Designing a minibinder against a Listeria YopX domain protein

An acidic protein surface poses an awkward problem: its carboxylates are comfortable in water, and a binder that covers them must offer something in return. The site considered here, on a YopX protein domain-containing protein from Listeria, is a stretch of strands and loops where glutamates and aspartates mingle with a few nonpolar and aromatic side chains. All structures and changes in binding described here are computed, not measured.

The target sequence is: MKQDIKYRAWDNVAEKMYYCGEEDVICFEVESGRIKATEASEDNGYEELVHLKYMQYLGKDINENDLYDQDICEDERGNRFLVMWSEYFLAWSYVEYLGDLREYPLHDFKGTYRKVGNKFDNPELLEIEVAE

The starting design, a 75-residue minibinder, is: MTRRERRRAILAKIERFRRLVAKLEEMVEELERELAEAEREGDEEEVEEVRRSLRTARRFITMLRAKIRELEEQL

Predicted starting complex, target first:
Amino acid sequence: MKQDIKYRAWDNVAEKMYYCGEEDVICFEVESGRIKATEASEDNGYEELVHLKYMQYLGKDINENDLYDQDICEDERGNRFLVMWSEYFLAWSYVEYLGDLREYPLHDFKGTYRKVGNKFDNPELLEIEVAE
Amino acid sequence: MTRRERRRAILAKIERFRRLVAKLEEMVEELERELAEAEREGDEEEVEEVRRSLRTARRFITMLRAKIRELEEQL
Repeated sequence: MKQDIKYRAWDNVAEKMYYCGEEDVICFEVESGRIKATEASEDNGYEELVHLKYMQYLGKDINENDLYDQDICEDERGNRFLVMWSEYFLAWSYVEYLGDLREYPLHDFKGTYRKVGNKFDNPELLEIEVAE
Repeated sequence: MTRRERRRAILAKIERFRRLVAKLEEMVEELERELAEAEREGDEEEVEEVRRSLRTARRFITMLRAKIRELEEQL
């Protein structure tokens, strides 16, 4: 089965996520094998956004929500993990922040999981809540 | 949101997109002149660079014109 190829990008200055195909004035494109984004501008016509962190689409969760690199998921027991591309495994992998902090291939995950946020919009989801 | 507030927001968006299109059309005209000059000089690198810029500018114009048409239908 062919996987869709699409991206989103985090703008750390505006603190905003942009999604490919969903923006009014931002276009994503591949040039010479690299993803880049351009923004239409009244001053300059358009300009390349050079400070973005790009995140690739990897599929869907149990509820059919789109999953991207750096998404935060929650399993059936409420355990949270971060999804990422692993250069070590050359595969989509996960890391349990309150566990051993090791990467494991996502295809080895036992059970189901759902998207609850992402590292940039929702960094608090990876933090330990202190009751006291 | 009231019907009047919604209509005003749509009109503001249309106006913004029209300004973007106008700026991009100016850019295309300049790029077309640059392309003709680079072709006359046989500067293959400059020709490819200008062609890429033209593709980007024209893509935005096409996209924004389509968005303007969609917004106009909502008025």

Two binder helices meet the site. On the first, Leu20 lies against target Ala40, Ser41 and Glu42, while Leu24 and Met27 reach target Gly45 and Tyr46. On the second, Phe60 spans target Val25, Cys27, Thr38, Glu39, Ala40 and Tyr46. Around them, lysines and arginines pair with the target's acids. Target residues are always labelled as such, and all others belong to the binder. Each variant is made from the best design so far and compared with it.

The Leu24Phe variant looks, in the prediction, like a worse binder than the starting design. Leucine on the first helix touches only target Gly45, whereas the ring also reaches target Ala40 and Tyr46. However, Arg19, Leu20 and Lys23 each lose a packing contact, which suggests that the larger side chain unsettles its neighbours, despite new contacts elsewhere.

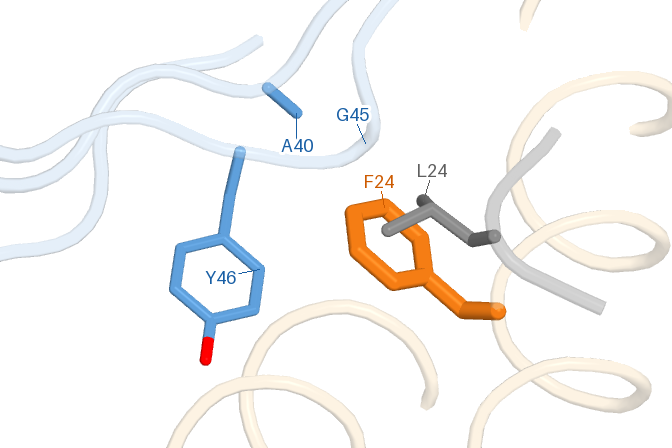
Leu24Phe beside target Ala40, Gly45 and Tyr46, with the old side chain gray, the new one orange and target residues blue. These views use one predicted model apiece and draw its polar contacts as dashes; some don't hold up in repeat predictions, and the text doesn't count them.

The binder bearing Arg19Leu/Met27Tyr is predicted to engage the target far less tightly than the starting design. Arg19 had formed a salt bridge with target Glu42, and Met27 had rested on target Tyr46. Leucine cannot pair with an acid, and tyrosine is bulkier and stiffer than methionine, but the variant cannot be placed reliably, so either could be responsible.

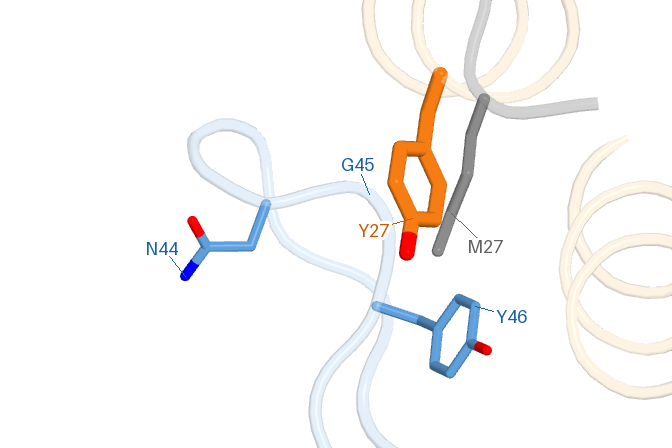
Met27Tyr near target Asn44, Gly45 and Tyr46.

Our calculations indicate that Lys23Ser/Thr56His strongly disfavors complex formation. Lys23 had lain along target Glu42 and Asn44 and hydrogen-bonded to the backbone of target Asp43, while Thr56, on the second helix, met target Tyr46. No dependable bound structure emerges. Serine may be too short for those contacts, or histidine too large for its space.

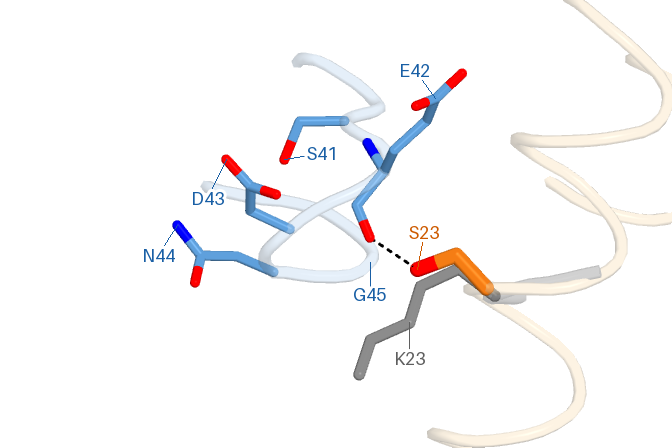
Lys23Ser alongside target residues Ser41 through Gly45.

According to the prediction, Ser53Lys makes the binder better at holding the target. This second-helix position gives up a hydrogen bond to target Tyr46 and now only grazes that residue, while neighbouring Arg52 gains packing against target Glu31. The contacts explain little, although extra positive charge plausibly suits so acidic a surface. Lys53 is carried forward.

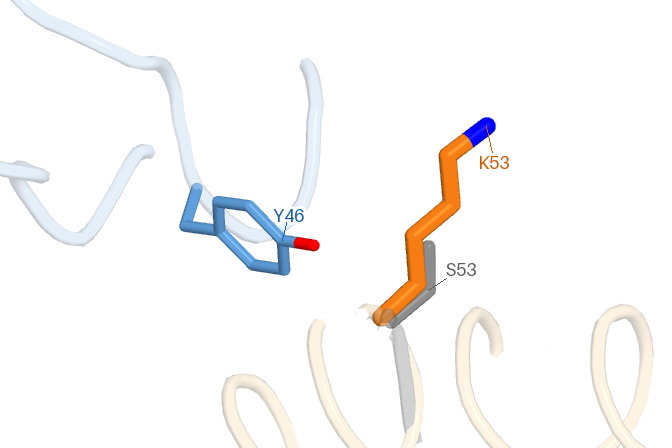
Ser53Lys next to target Tyr46.

With Ala57Asn/Phe60Tyr, the binder's modelled affinity falls sharply from that of the best design so far. Ala57 had just brushed target Tyr46, and Phe60 had covered the middle of the site. Both replacements add bulk and polar atoms that may find no partners there, though without a trustworthy model of the complex this remains conjecture.

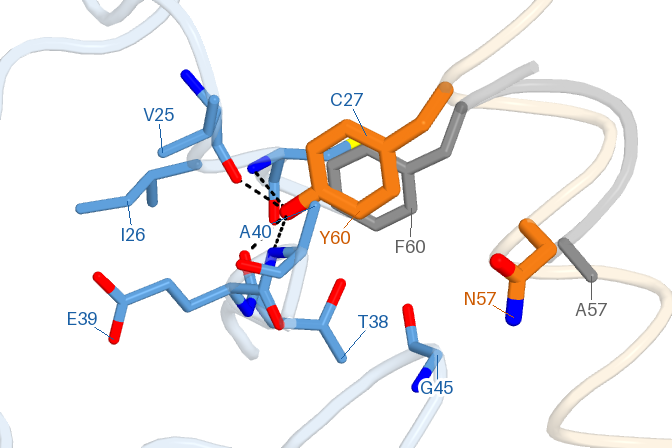
Ala57Asn/Phe60Tyr among target residues including Val25, Cys27, Thr38 and Ala40.

As a result of Leu24Thr, much of the predicted affinity is lost. The leucine had covered target Gly45, and the binder now has no convincing placement. Because glycine has no side chain, a partner must reach all the way to its backbone. Threonine is probably too short and polar for this, and it also suits a helix less well.

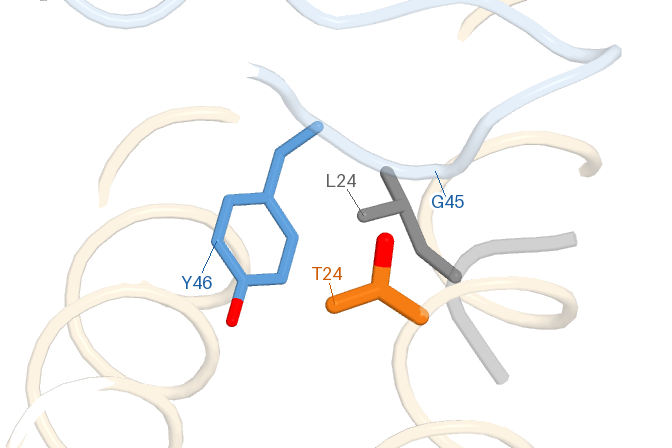
Leu24Thr opposite target Gly45 and Tyr46.

The Lys53Tyr variant is computed to be a far worse binder than the best design so far. Both side chains scarcely reach target Tyr46, so direct contacts do not account for the drop. Since lysine is predicted to outperform both serine and tyrosine here, long-range attraction to the acidic target is a reasonable inference.

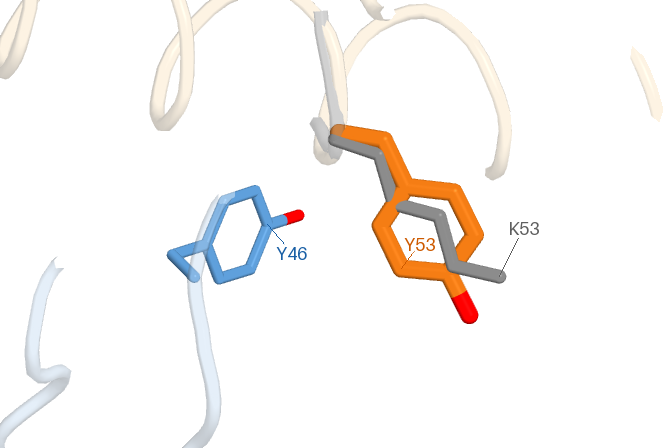
Lys53Tyr next to target Tyr46.

The binder bearing Met27Ser/Met63His is expected to engage the target much less tightly. On the second helix, His63 keeps the methionine's contact with target Cys27 and adds hydrogen bonds to the backbone of target Glu23 and Asp24. Ser27, however, loses target Tyr46, and Lys67 stops packing against target Asp24. The lost packing may outweigh the new bonds, but the two substitutions cannot be judged separately.

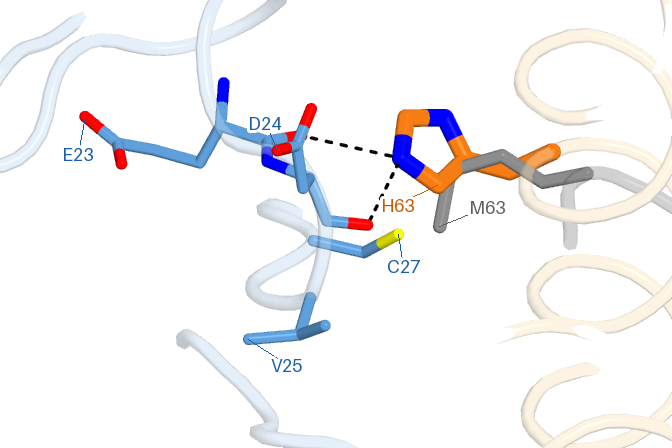
Met63His with target Glu23, Asp24, Val25 and Cys27.

Our calculations indicate that Arg19Glu/Leu20Gln heavily disfavors binding. Both original residues had touched target Glu42, with Leu20 also covering target Ala40 and Ser41. The variant's position on the target is uncertain. It brings an acid toward an acid and makes a nonpolar contact polar, and either might cost binding.

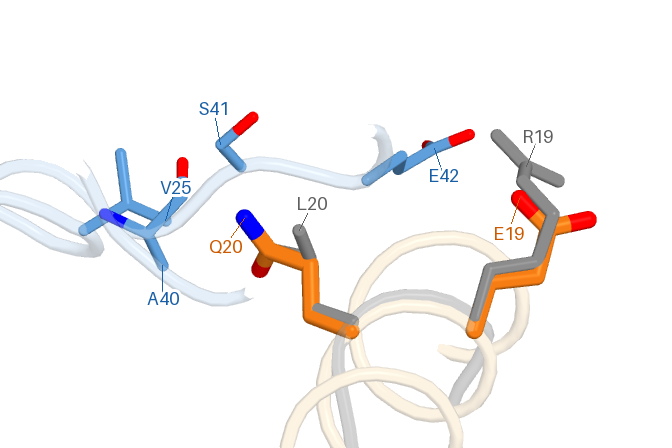
Arg19Glu/Leu20Gln, laid onto the earlier design's pose, near target Val25, Ala40, Ser41 and Glu42.

According to the prediction, Met27Phe/Thr56Phe makes the binder far worse at holding the target. Met27 and Thr56 had approached target Tyr46 from different helices. Two rigid rings may overcrowd that tyrosine, although there is no reliable bound arrangement in which to check.

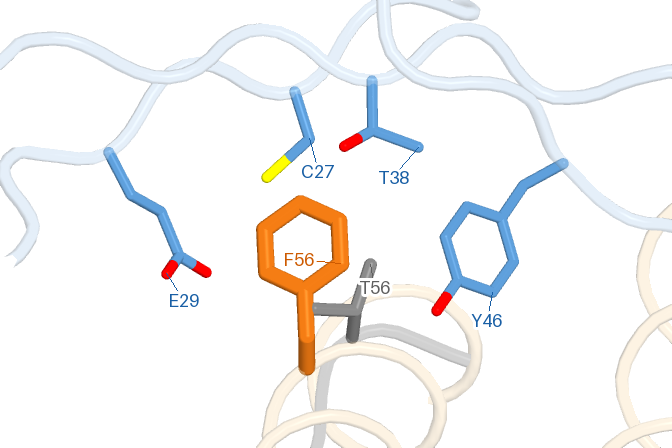
Thr56Phe with target Cys27, Glu29, Thr38 and Tyr46.

When the binder is modified by Arg19Gly/Arg59Phe, its computed affinity falls. Salt bridges to target Glu42 and Glu29 both disappear. Phe59 still lies against target Cys27 but lacks the arginine's hydrogen bond to the backbone of target Phe28, and Met63 loses its contact with target Cys27. Weaker charge pairing is a likely cause, and glycine may also loosen the first helix.

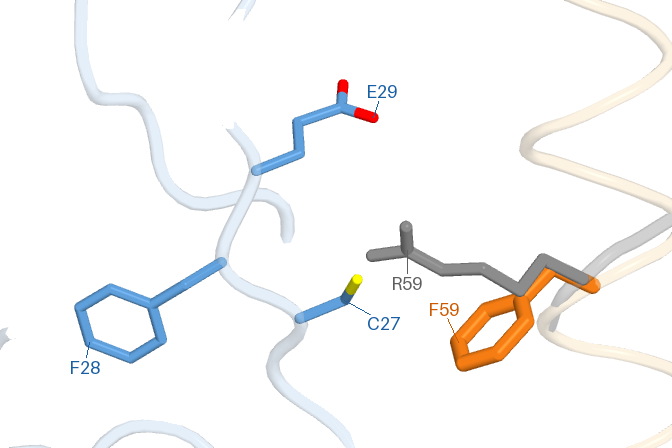
Arg59Phe beside target Cys27, Phe28 and Glu29.

As a result of Met27Leu/Phe60His, predicted affinity is gained. Leu27 preserves the packing against target Tyr46. His60 gives up target Val25 and Tyr46, keeps target Cys27, Glu39 and Ala40, adds target Ile26, and hydrogen-bonds to target Thr38. Nearby, Thr56 gains contacts with target Glu29 and Thr38, including a hydrogen bond to the former. A compact ring with a satisfied polar group may suit this partly polar patch, though neither substitution can be credited alone. Both join Lys53 in the best design so far.

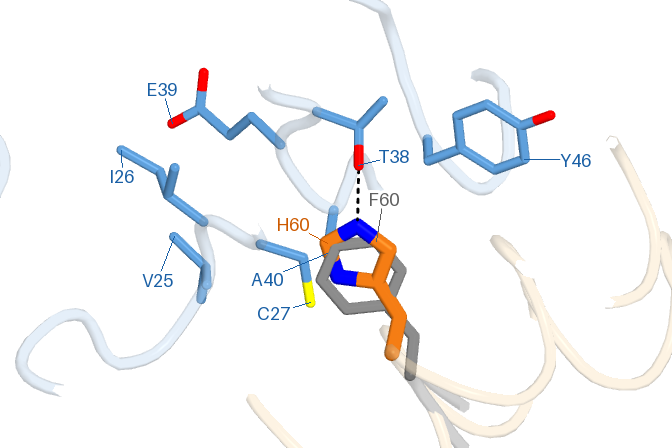
Phe60His among target residues including Ile26, Cys27, Thr38, Glu39 and Ala40.

The Lys53Ala/His60Arg variant looks, by calculation, like a much worse binder than this new design. His60 had been closely surrounded and bonded to target Thr38, while Lys53 hardly touched the target. No clear binding mode survives. Net charge changes little, so the trouble may be a long arginine fitting poorly in the centre, the removal of charge from position 53, or both.

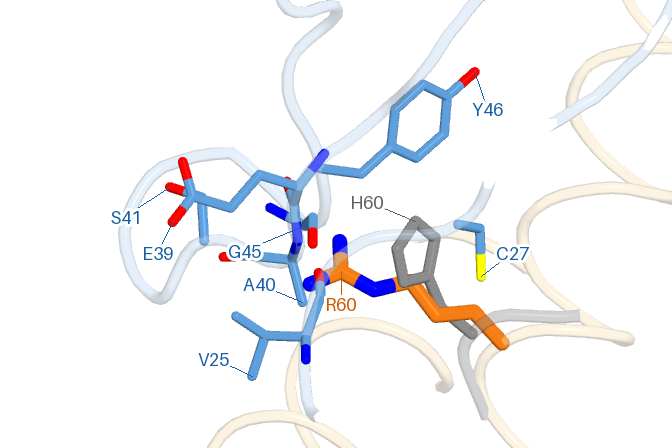
His60Arg, laid onto the earlier design's pose, near target Val25, Cys27, Glu39, Ala40 and Tyr46.

The binder bearing Leu24Val/Leu27Ala is modelled as engaging the target far less tightly. Both leucines touch target Tyr46 in the best design so far. Val24 retains only target Gly45, and Ala27 makes no lasting contact. New interactions elsewhere, including a hydrogen bond from the Lys53 backbone to target Tyr46, apparently cannot replace this nonpolar cover.

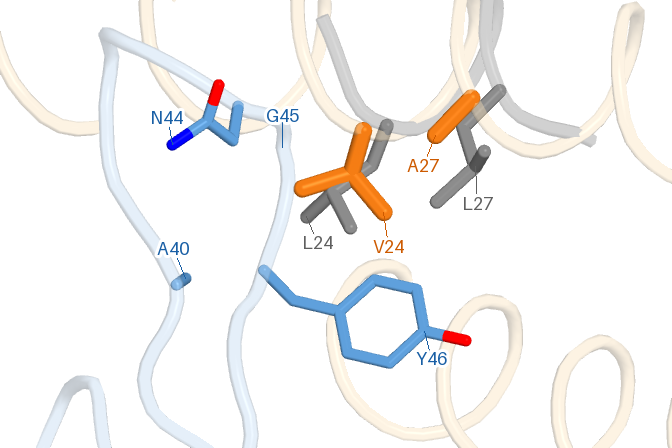
Leu24Val/Leu27Ala facing target Ala40, Asn44, Gly45 and Tyr46.

Our calculations indicate that Phe17Tyr is roughly neutral toward complex formation. The first-helix ring still rests on target Asp24, now also hydrogen-bonding to it and touching target Val25. Such a bond may merely replace one that the aspartate made with water. Phe17 stays.

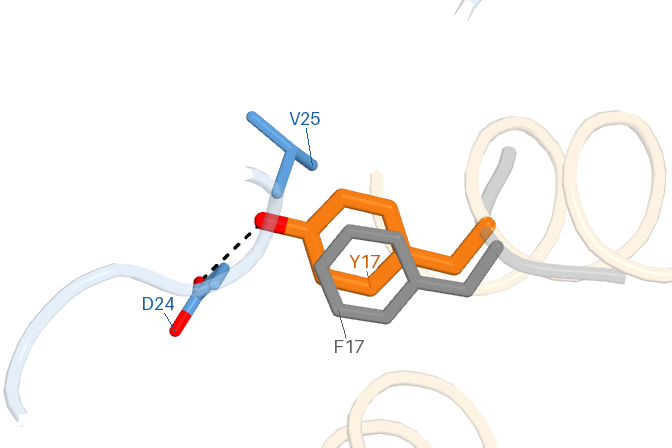
Phe17Tyr beside target Asp24 and Val25.

According to the prediction, Arg52Pro/Met63Gln leaves the binder about as good at holding the target. Pro52 touches target Glu31 but loses the salt bridge. Gln63 exchanges packing against target Asp24, Val25 and Cys27 for hydrogen bonds to the backbone of target Glu23, Asp24 and Ile26. Both positions may be tolerant, or a gain may cancel a loss. Neither substitution is kept.

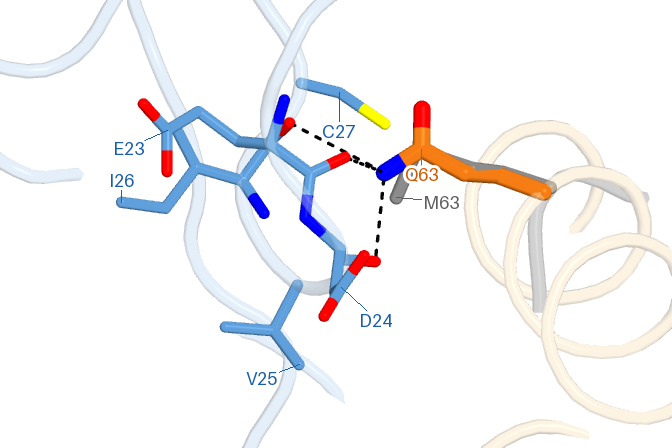
Met63Gln alongside target residues Glu23 through Cys27.

When the binder is modified by Arg16Tyr/Lys23Tyr, its expected affinity falls steeply. On the first helix, Arg16 had only skimmed target Val25 and Glu42, while Lys23 lay against target Glu42 and Asn44. Where the variant would sit is unclear. Losing two positive charges near an acidic loop, or crowding it with rings, could explain the drop, and Arg16 and Lys23 are retained.

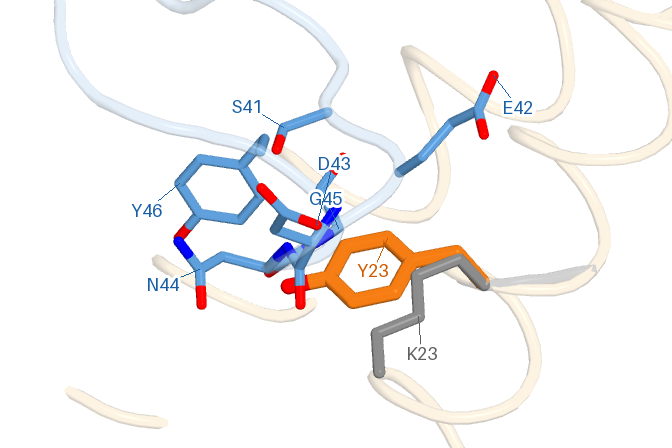
Lys23Tyr, laid onto the earlier design's pose, alongside target residues Ser41 through Tyr46.

As a result of Arg19Glu/Arg52Lys, predicted affinity is neither appreciably gained nor lost. Lys52 maintains the salt bridge to target Glu31, while Glu19 replaces the bridge to target Glu42 with a close approach of like charges. That this is tolerated hints that Leu20Gln was the costlier half of the earlier Arg19Glu/Leu20Gln pair, although the surrounding design has since changed. Both arginines remain.

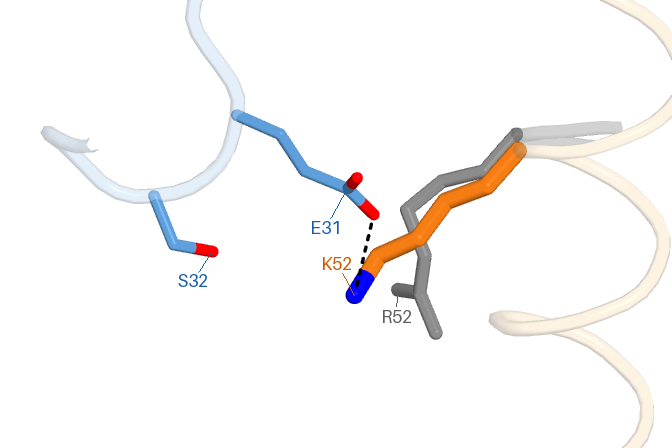
Arg52Lys near target Glu31 and Ser32.

The Arg52Gln variant looks, in the prediction, like about as good a binder as the best design so far. Glutamine still lies against target Glu31 and trades the salt bridge for a hydrogen bond to target Glu29. This charge pair therefore seems replaceable, and the design keeps Arg52.

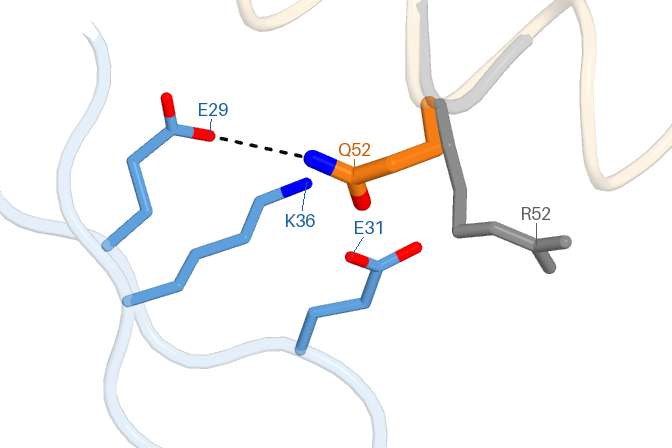
Arg52Gln with target Glu29, Glu31 and Lys36.

The best design overall carries Met27Leu/Ser53Lys/Phe60His. It is predicted to bind far better than the starting design, and its interface is modelled with confidence.

Its sequence is: MTRRERRRAILAKIERFRRLVAKLEELVEELERELAEAEREGDEEEVEEVRRKLRTARRHITMLRAKIRELEEQL

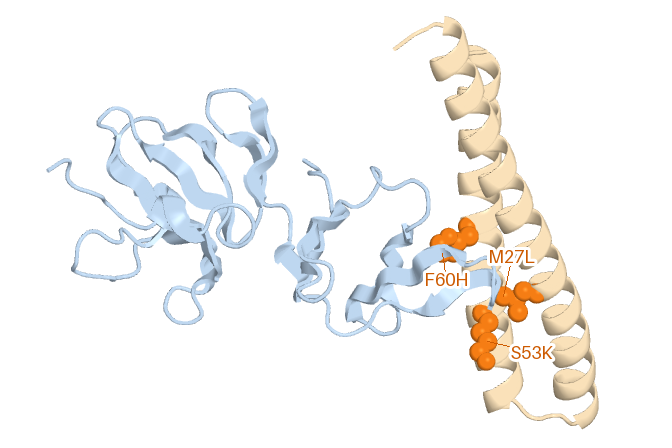
The whole final complex, with the target pale blue, the binder pale orange and the side chains changed by Met27Leu/Ser53Lys/Phe60His as orange spheres.

Against this target, the predictions favor a closely fitted centre with positive charge around it. On the binder's first helix, leucines at positions 20, 24 and 27 cover target Ala40, Gly45 and Tyr46, and medium-sized aliphatic side chains appear to suit them best. On the second, the favored arrangement has a compact ring at position 60, with histidine hydrogen-bonding to target Thr38, and small residues at 56 and 57 beside target Tyr46. Much of this evidence comes from paired substitutions, so preferences at single positions are tentative.

Around that centre, the predictions favor lysine at position 53 and, less directly, long basic side chains at 23 and 59, facing target Glu42 and Glu29 respectively. Positions 17, 19, 52 and 63 each accept some change without predicted gain. The substitutions to avoid are those that shrink the central leucines or make them polar, crowd target Tyr46 with new aromatic rings, enlarge position 60 to tyrosine or arginine, or strip the charge from positions 23, 53 and 59.